Biochemist: Our target is a VOC family protein from Paenibacillus, and the sequence may be only one domain of it. VOC stands for vicinal oxygen chelate, a fold shared by many metal-dependent enzymes.
Target sequence: MLVKGFNHLTINVKNLDKSLDFYTQILGLMIRHKGNKDPYLEWGTAWICLVEQENYSENIERKLGFDHIAFYIEEEYFMDAVKVLQENEVHIVRGPIQRGLGWTINFLDPDGIQLELHTSNLEERMKIWK
The starting binder is an antibody Fv, numbered sequentially along each chain: VH: QVQLQQSGPELVRPGASVKMSCKASGYTFTSYYMHWVKQRPGQALEWIGMIGLKTGIATLNQKFRGKATLNVDKSSNTAYMQLSSLTSEDSAVYYCARYSSLKLYWGQGTTLTVSS VL: DIQMTQSPASLSASVGETVTITCRASENIGLLLTWYQQKQGKSPQLLVYNADSLEEGVPSRFSGSGSGTQFSLKINSLQPEDFGGYFCQHITNRILTFGGGTKLEVK
Which part of the target is at stake?

Structural biologist: A mixed surface. One helix offers Asp17, Leu20, Asp21, Thr24, Gln25 and Ile26, and another offers Val84, Glu87 and Asn88. Beside them runs a strand, Met30 to His33, and loops add Asn15, Gly28, Leu29, Lys34 and Glu89. So there are acids, a greasy stretch and a lysine at the edge. Structures and outcomes here are all model-based predictions; no experiment has tested them. The starting complex is not modelled reliably enough to read its contacts.

Biochemist: The first candidate carries heavy-chain Ser101Arg in CDR-H3, a small polar residue becoming a long, positively charged one. What happens?

Structural biologist: Predicted binding is reduced, so the starting design stays the reference. A positive charge might seem welcome near target acids, but neither version gives a dependable pose, so the contacts cannot explain the drop.

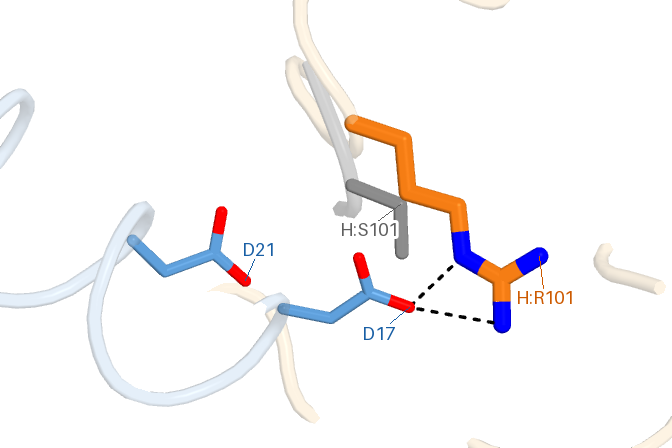
Heavy-chain Ser101Arg near target Asp17 and Asp21, with the old side chain gray, the new one orange and the target's residues blue. These views use one predicted model apiece and draw its polar contacts as dashes; the text goes by what most predictions agree on, which may be fewer bonds.

Biochemist: Next, two mutations together: heavy-chain Lys54Val in CDR-H2, which removes a charge, and light-chain Leu31Asn in CDR-L1, which swaps a greasy side chain for a polar one.

Structural biologist: Heavy-chain Lys54Val + light-chain Leu31Asn is predicted to destabilize the complex, and the reference is unchanged. Again there is no trustworthy interface on either side of the comparison. The pair also leaves open which mutation matters.

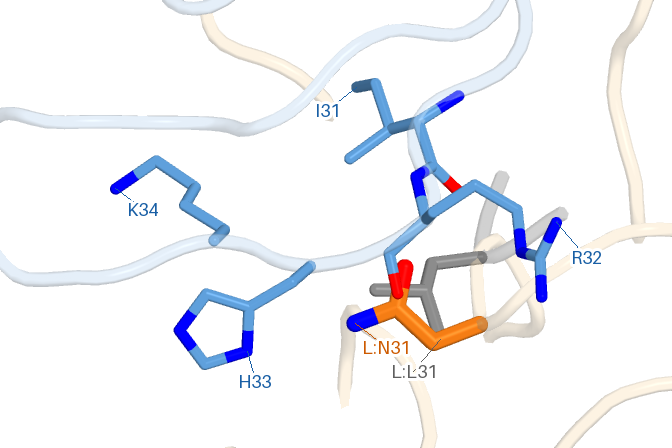
Light-chain Leu31Asn near target Ile31, Arg32, His33 and Lys34.

Biochemist: Back to CDR-H3 with heavy-chain Ser101Leu, this time a bulky hydrophobic residue in place of serine.

Structural biologist: Predicted affinity falls with this one too, and the starting design remains the reference. The models show no reliable contacts to account for it. Still, a charged and a greasy replacement both fare worse here than serine.

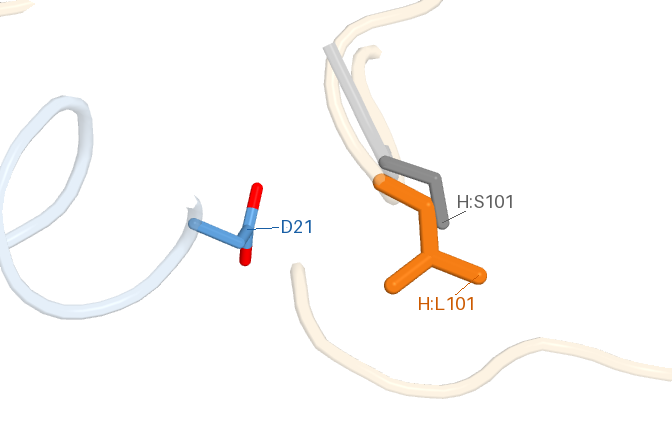
Heavy-chain Ser101Leu near target Asp21, with the old binder laid onto the new pose.

Biochemist: Now two light-chain mutations: Ser53Asp in CDR-L2, which adds a negative charge, and Thr92Gln in CDR-L3, which lengthens a polar side chain.

Structural biologist: Ser53Asp + Thr92Gln is predicted to stabilize the complex, and this candidate becomes the new reference. Its interface can now be read. Asp53 lies against the target's Lys34 and forms a salt bridge with it, while Gln92 has no lasting contact. The opposite charges plausibly help, but the two mutations are not separated, so neither can claim the gain.

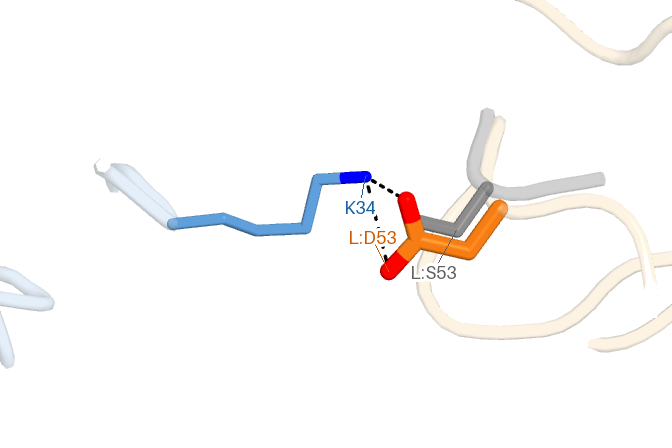
Light-chain Ser53Asp near target Lys34.

Biochemist: On that reference, light-chain Arg94Gly in CDR-L3 cuts a long charged side chain down to nothing.

Structural biologist: Predicted binding is reduced, and the reference holds. Arg94 rests against the target's Val84 before the change; with glycine the pose is no longer dependable. Losing the side chain's reach probably matters, since glycine has nothing to replace that contact.

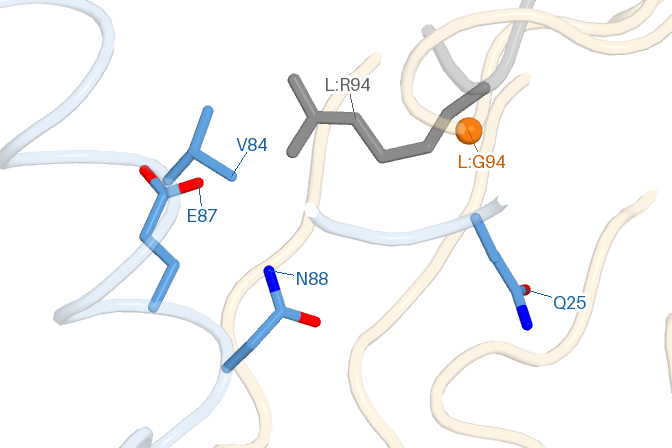
Light-chain Arg94Gly near target Gln25, Val84, Glu87 and Asn88.

Biochemist: What about light-chain Asp52Gly in CDR-L2, which removes an acid next door to Asp53?

Structural biologist: Predicted affinity is essentially unchanged, so the reference is kept as it is. Asp52 forms a salt bridge with the target's Lys34, and Gly52 makes no lasting contact. Lys34 also has Asp53 as a partner in the reference, which may make the second acid partly redundant.

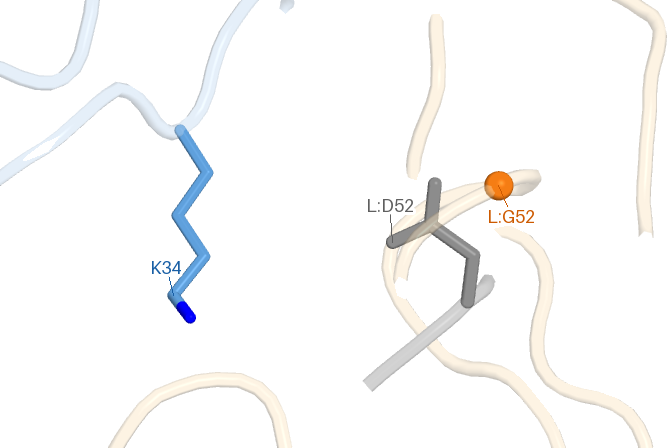
Light-chain Asp52Gly near target Lys34.

Biochemist: Two heavy-chain mutations follow: Tyr32Asp in CDR-H1, an aromatic ring exchanged for an acid, and Ile57Ser in CDR-H2, a greasy side chain exchanged for a small polar one.

Structural biologist: Tyr32Asp + Ile57Ser leaves predicted binding about where it was, and the reference stays. Tyr32 touches the target's Ile26 and Ile57 touches Glu87; both contacts disappear. Perhaps neither is worth much, though opposite effects could also cancel within the pair.

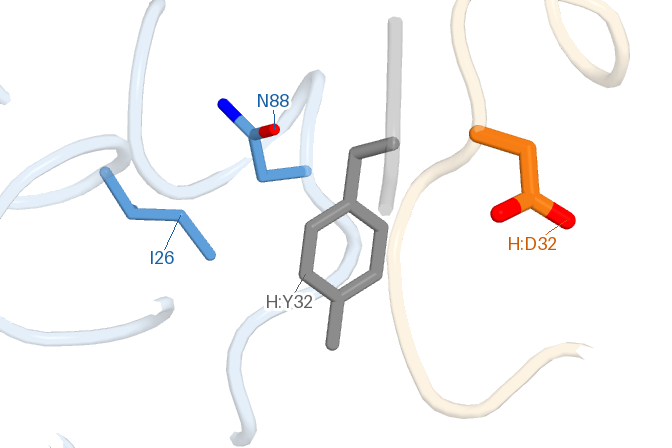
Heavy-chain Tyr32Asp near target Ile26 and Asn88.

Biochemist: In the light chain, Gly30Leu puts a bulky side chain into CDR-L1, and Asp53Gly takes the acid back out of CDR-L2.

Structural biologist: Together, Gly30Leu + Asp53Gly is predicted to destabilize the complex, so the reference is retained. Gly30 only grazes the target's Met30 and Ile31, whereas Asp53 holds its salt bridge with Lys34. The new model gives no dependable pose. Loss of the charge pair is a likely contributor, but added bulk at position 30 could be another.

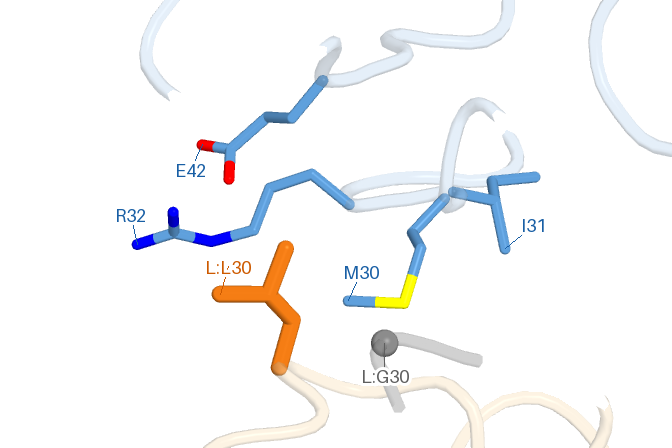
Light-chain Gly30Leu near target Met30, Ile31, Arg32 and Glu42.

Biochemist: Light-chain Ile91Pro in CDR-L3 trades a branched hydrophobic residue for a rigid one. How does it do?

Structural biologist: Predicted affinity decreases, and the reference carries on. Ile91 sits against the target's Gln25, but the proline version has no reliable interface. Proline restricts the backbone, so it may disturb the loop as well as remove the side-chain contact.

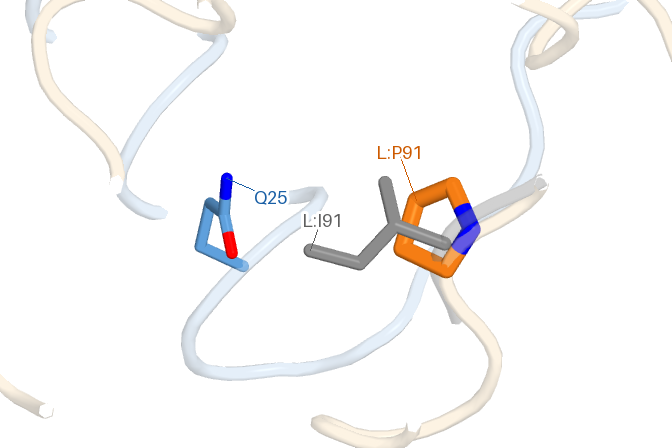
Light-chain Ile91Pro near target Gln25.

Biochemist: Leu31Asn returns in the light chain, now on the current reference and paired with Glu55Phe in CDR-L2, which turns an acid into a large aromatic.

Structural biologist: Leu31Asn + Glu55Phe cuts predicted binding sharply, leaving the reference in place. Leu31 lies along the target's Ile31, Arg32 and His33, and its backbone hydrogen-bonds with the backbone of Ile31. Glu55 has no lasting contact. No dependable pose survives the change. Asparagine is a poorer match for a greasy neighbour, which may contribute, but phenylalanine's share is unknown.

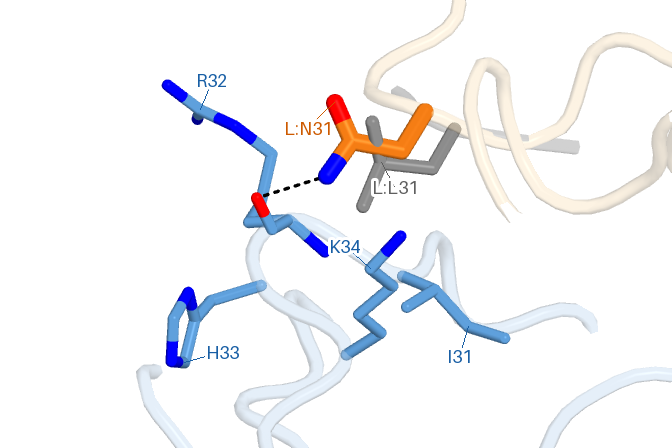
Light-chain Leu31Asn near target Ile31, Arg32, His33 and Lys34.

Biochemist: Heavy-chain Tyr33Phe in CDR-H1 is a subtle one: the ring stays and only the hydroxyl goes.

Structural biologist: Predicted affinity rises by a large margin, and this candidate is the new reference. Tyr33 both hydrogen-bonds to and rests against the target's Asn88; Phe33 keeps only the second contact. Elsewhere, the light chain gains: Leu32 meets Thr24, the backbone of Ile91 hydrogen-bonds to Gln25, and the Gln92 side chain hydrogen-bonds to the backbone of Gly28. Burying the hydroxyl may cost more than its one hydrogen bond returns.

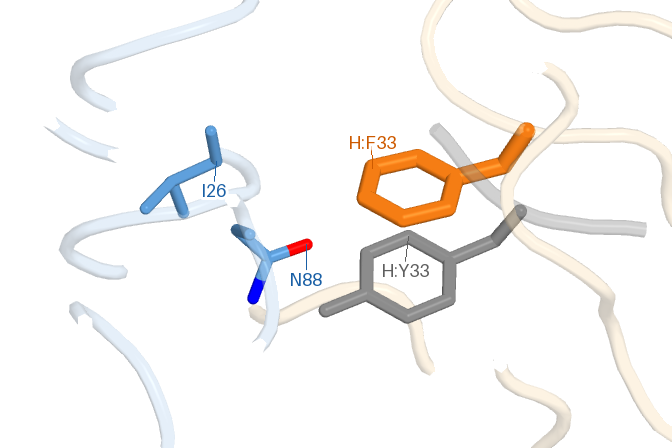
Heavy-chain Tyr33Phe near target Ile26 and Asn88.

Biochemist: With that as the reference, light-chain Leu32Met in CDR-L1 exchanges one hydrophobic side chain for a longer, more flexible one.

Structural biologist: Predicted binding is improved, so the reference moves to this candidate. Leu32 touches the target's Thr24 and Ile31; Met32 keeps both and adds Met30. Neighbouring Leu31 loses its contact with Ile31 in exchange. The longer side chain plausibly covers more of the greasy strand.

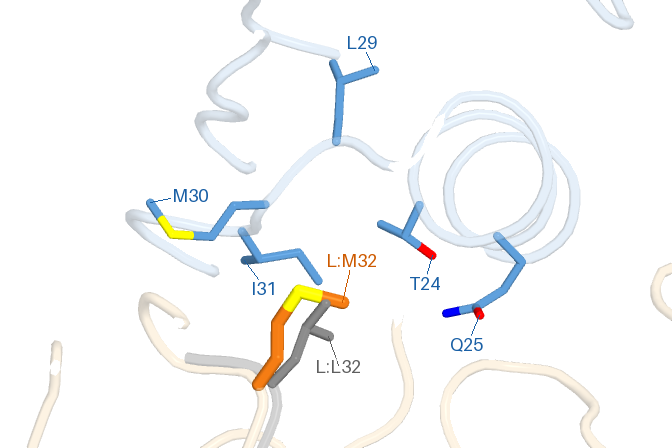
Light-chain Leu32Met near target Thr24, Gln25, Leu29, Met30 and Ile31.

Biochemist: Heavy-chain Leu102Asn in CDR-H3 makes a hydrophobic position polar while roughly keeping its size.

Structural biologist: The model predicts no real change in binding, and the reference is not replaced. Leu102 touches the target's Leu20 and Ile31, while Asn102 holds on to Leu20 alone. The lost contact with Ile31 may therefore contribute little.

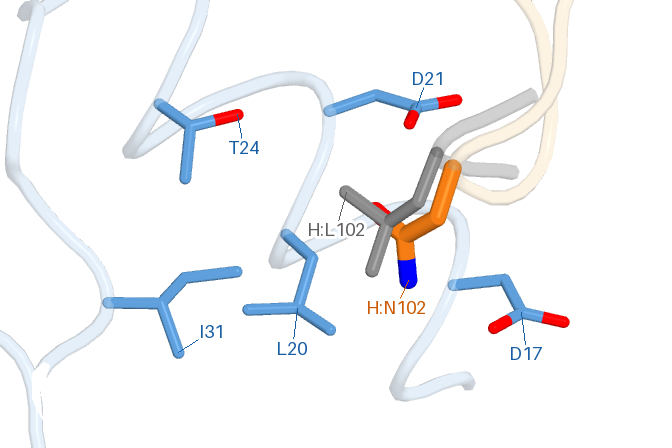
Heavy-chain Leu102Asn near target Asp17, Leu20, Asp21, Thr24 and Ile31.

Biochemist: Position 30 of the light chain comes up again, this time by itself: Gly30Gln, a long polar side chain where there was none.

Structural biologist: This mutation is predicted to destabilize the complex severely, and the reference stands. Gly30 makes only slight contact with the target's Met30 and Ile31, yet with glutamine the pose is no longer reliable. There may simply be little room for a side chain, which would also fit the poor result of the pair containing Gly30Leu.

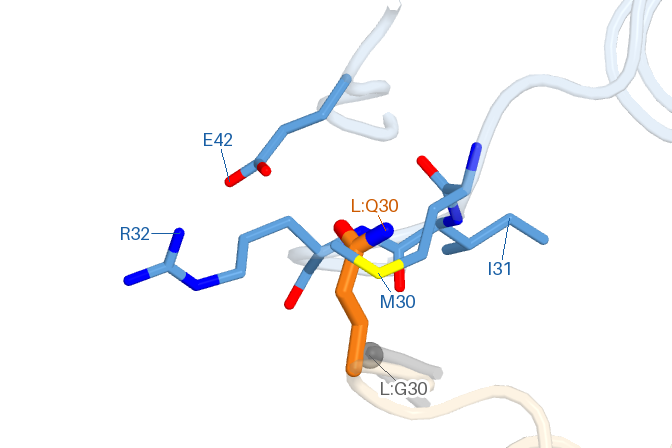
Light-chain Gly30Gln near target Met30, Ile31, Arg32 and Glu42, with the variant laid onto the earlier design's pose.

Biochemist: Another pair: heavy-chain Ile57Thr in CDR-H2, smaller and more polar, and light-chain Arg94Tyr in CDR-L3, an aromatic in place of a charge.

Structural biologist: Heavy-chain Ile57Thr + light-chain Arg94Tyr reduces predicted binding, and the reference is kept. Thr57 still touches the target's Glu87. Arg94's side chain hydrogen-bonds to the backbone of Gln25 and Ile26 and lies against Gln25 and Val84. Tyr94 loses those side-chain hydrogen bonds and Val84, though it touches Gln25 and Ile26 and keeps its own backbone's bond to Gln25. Some light-chain contacts appear elsewhere, while heavy-chain Thr55 loses Glu89 and light-chain Asn93 loses Gly28. The missing arginine bonds are a reasonable suspect, not a proven one.

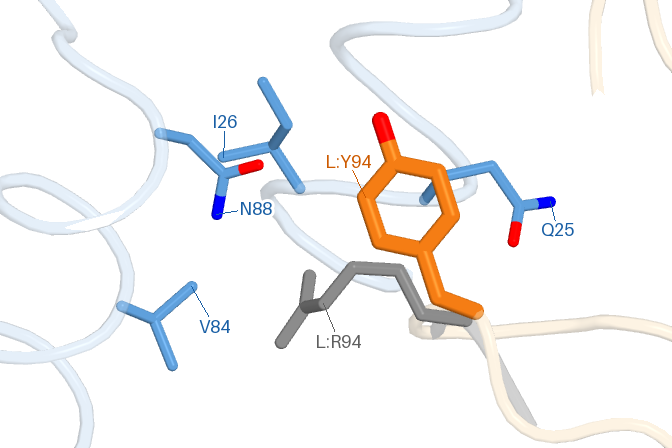
Light-chain Arg94Tyr near target Gln25, Ile26, Val84 and Asn88.

Biochemist: Which design comes out on top overall?

Structural biologist: The one with heavy-chain Tyr33Phe and light-chain Leu32Met, Ser53Asp and Thr92Gln. Its predicted binding is far better than the starting design's, and its modelled interface is confident.
Best design: VH: QVQLQQSGPELVRPGASVKMSCKASGYTFTSYFMHWVKQRPGQALEWIGMIGLKTGIATLNQKFRGKATLNVDKSSNTAYMQLSSLTSEDSAVYYCARYSSLKLYWGQGTTLTVSS VL: DIQMTQSPASLSASVGETVTITCRASENIGLMLTWYQQKQGKSPQLLVYNADDLEEGVPSRFSGSGSGTQFSLKINSLQPEDFGGYFCQHIQNRILTFGGGTKLEVK

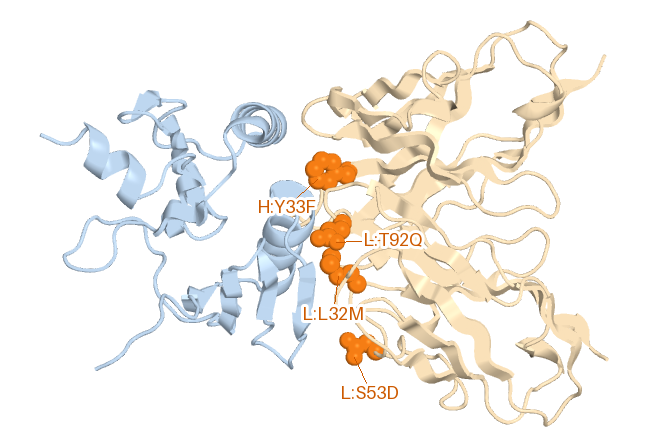
The whole final complex, with the target pale blue, the binder pale orange and the side chains that differ from the start shown as orange spheres.

Biochemist: So what does this target want from a binder?

Structural biologist: The predictions favor a light chain that does much of the work. CDR-L2 wants an acid for Lys34: Asp53 is the better supported choice, though always tested in pairs, and Asp52 looks dispensable while Asp53 is there. In CDR-L1, they favor glycine at 30, a hydrophobic residue at 31 and methionine at 32. Asparagine at 31 fares badly twice, but never alone. In CDR-L3, keep the long, hydrogen-bonding Arg94 and avoid proline at 91. Gln92 reaches Gly28 in the best model, but its own value is not isolated.

Biochemist: And the heavy chain?

Structural biologist: Phenylalanine at 33, beside Ile26 and Asn88, is the clearest preference: aromatic, without the hydroxyl. Keep serine at 101, where the best model has it touching Asp17 while its backbone hydrogen-bonds to Asp21; arginine and leucine both fare worse, though only in the starting design. Tyr99, against Asp21 and Gln25, is untested. Leu102 tolerates asparagine, and Tyr32 and Ile57 tolerate polar replacements when changed together, so those positions look less demanding. Above all, the predictions warn against bulk at light-chain 30 and against giving up the arginine at 94.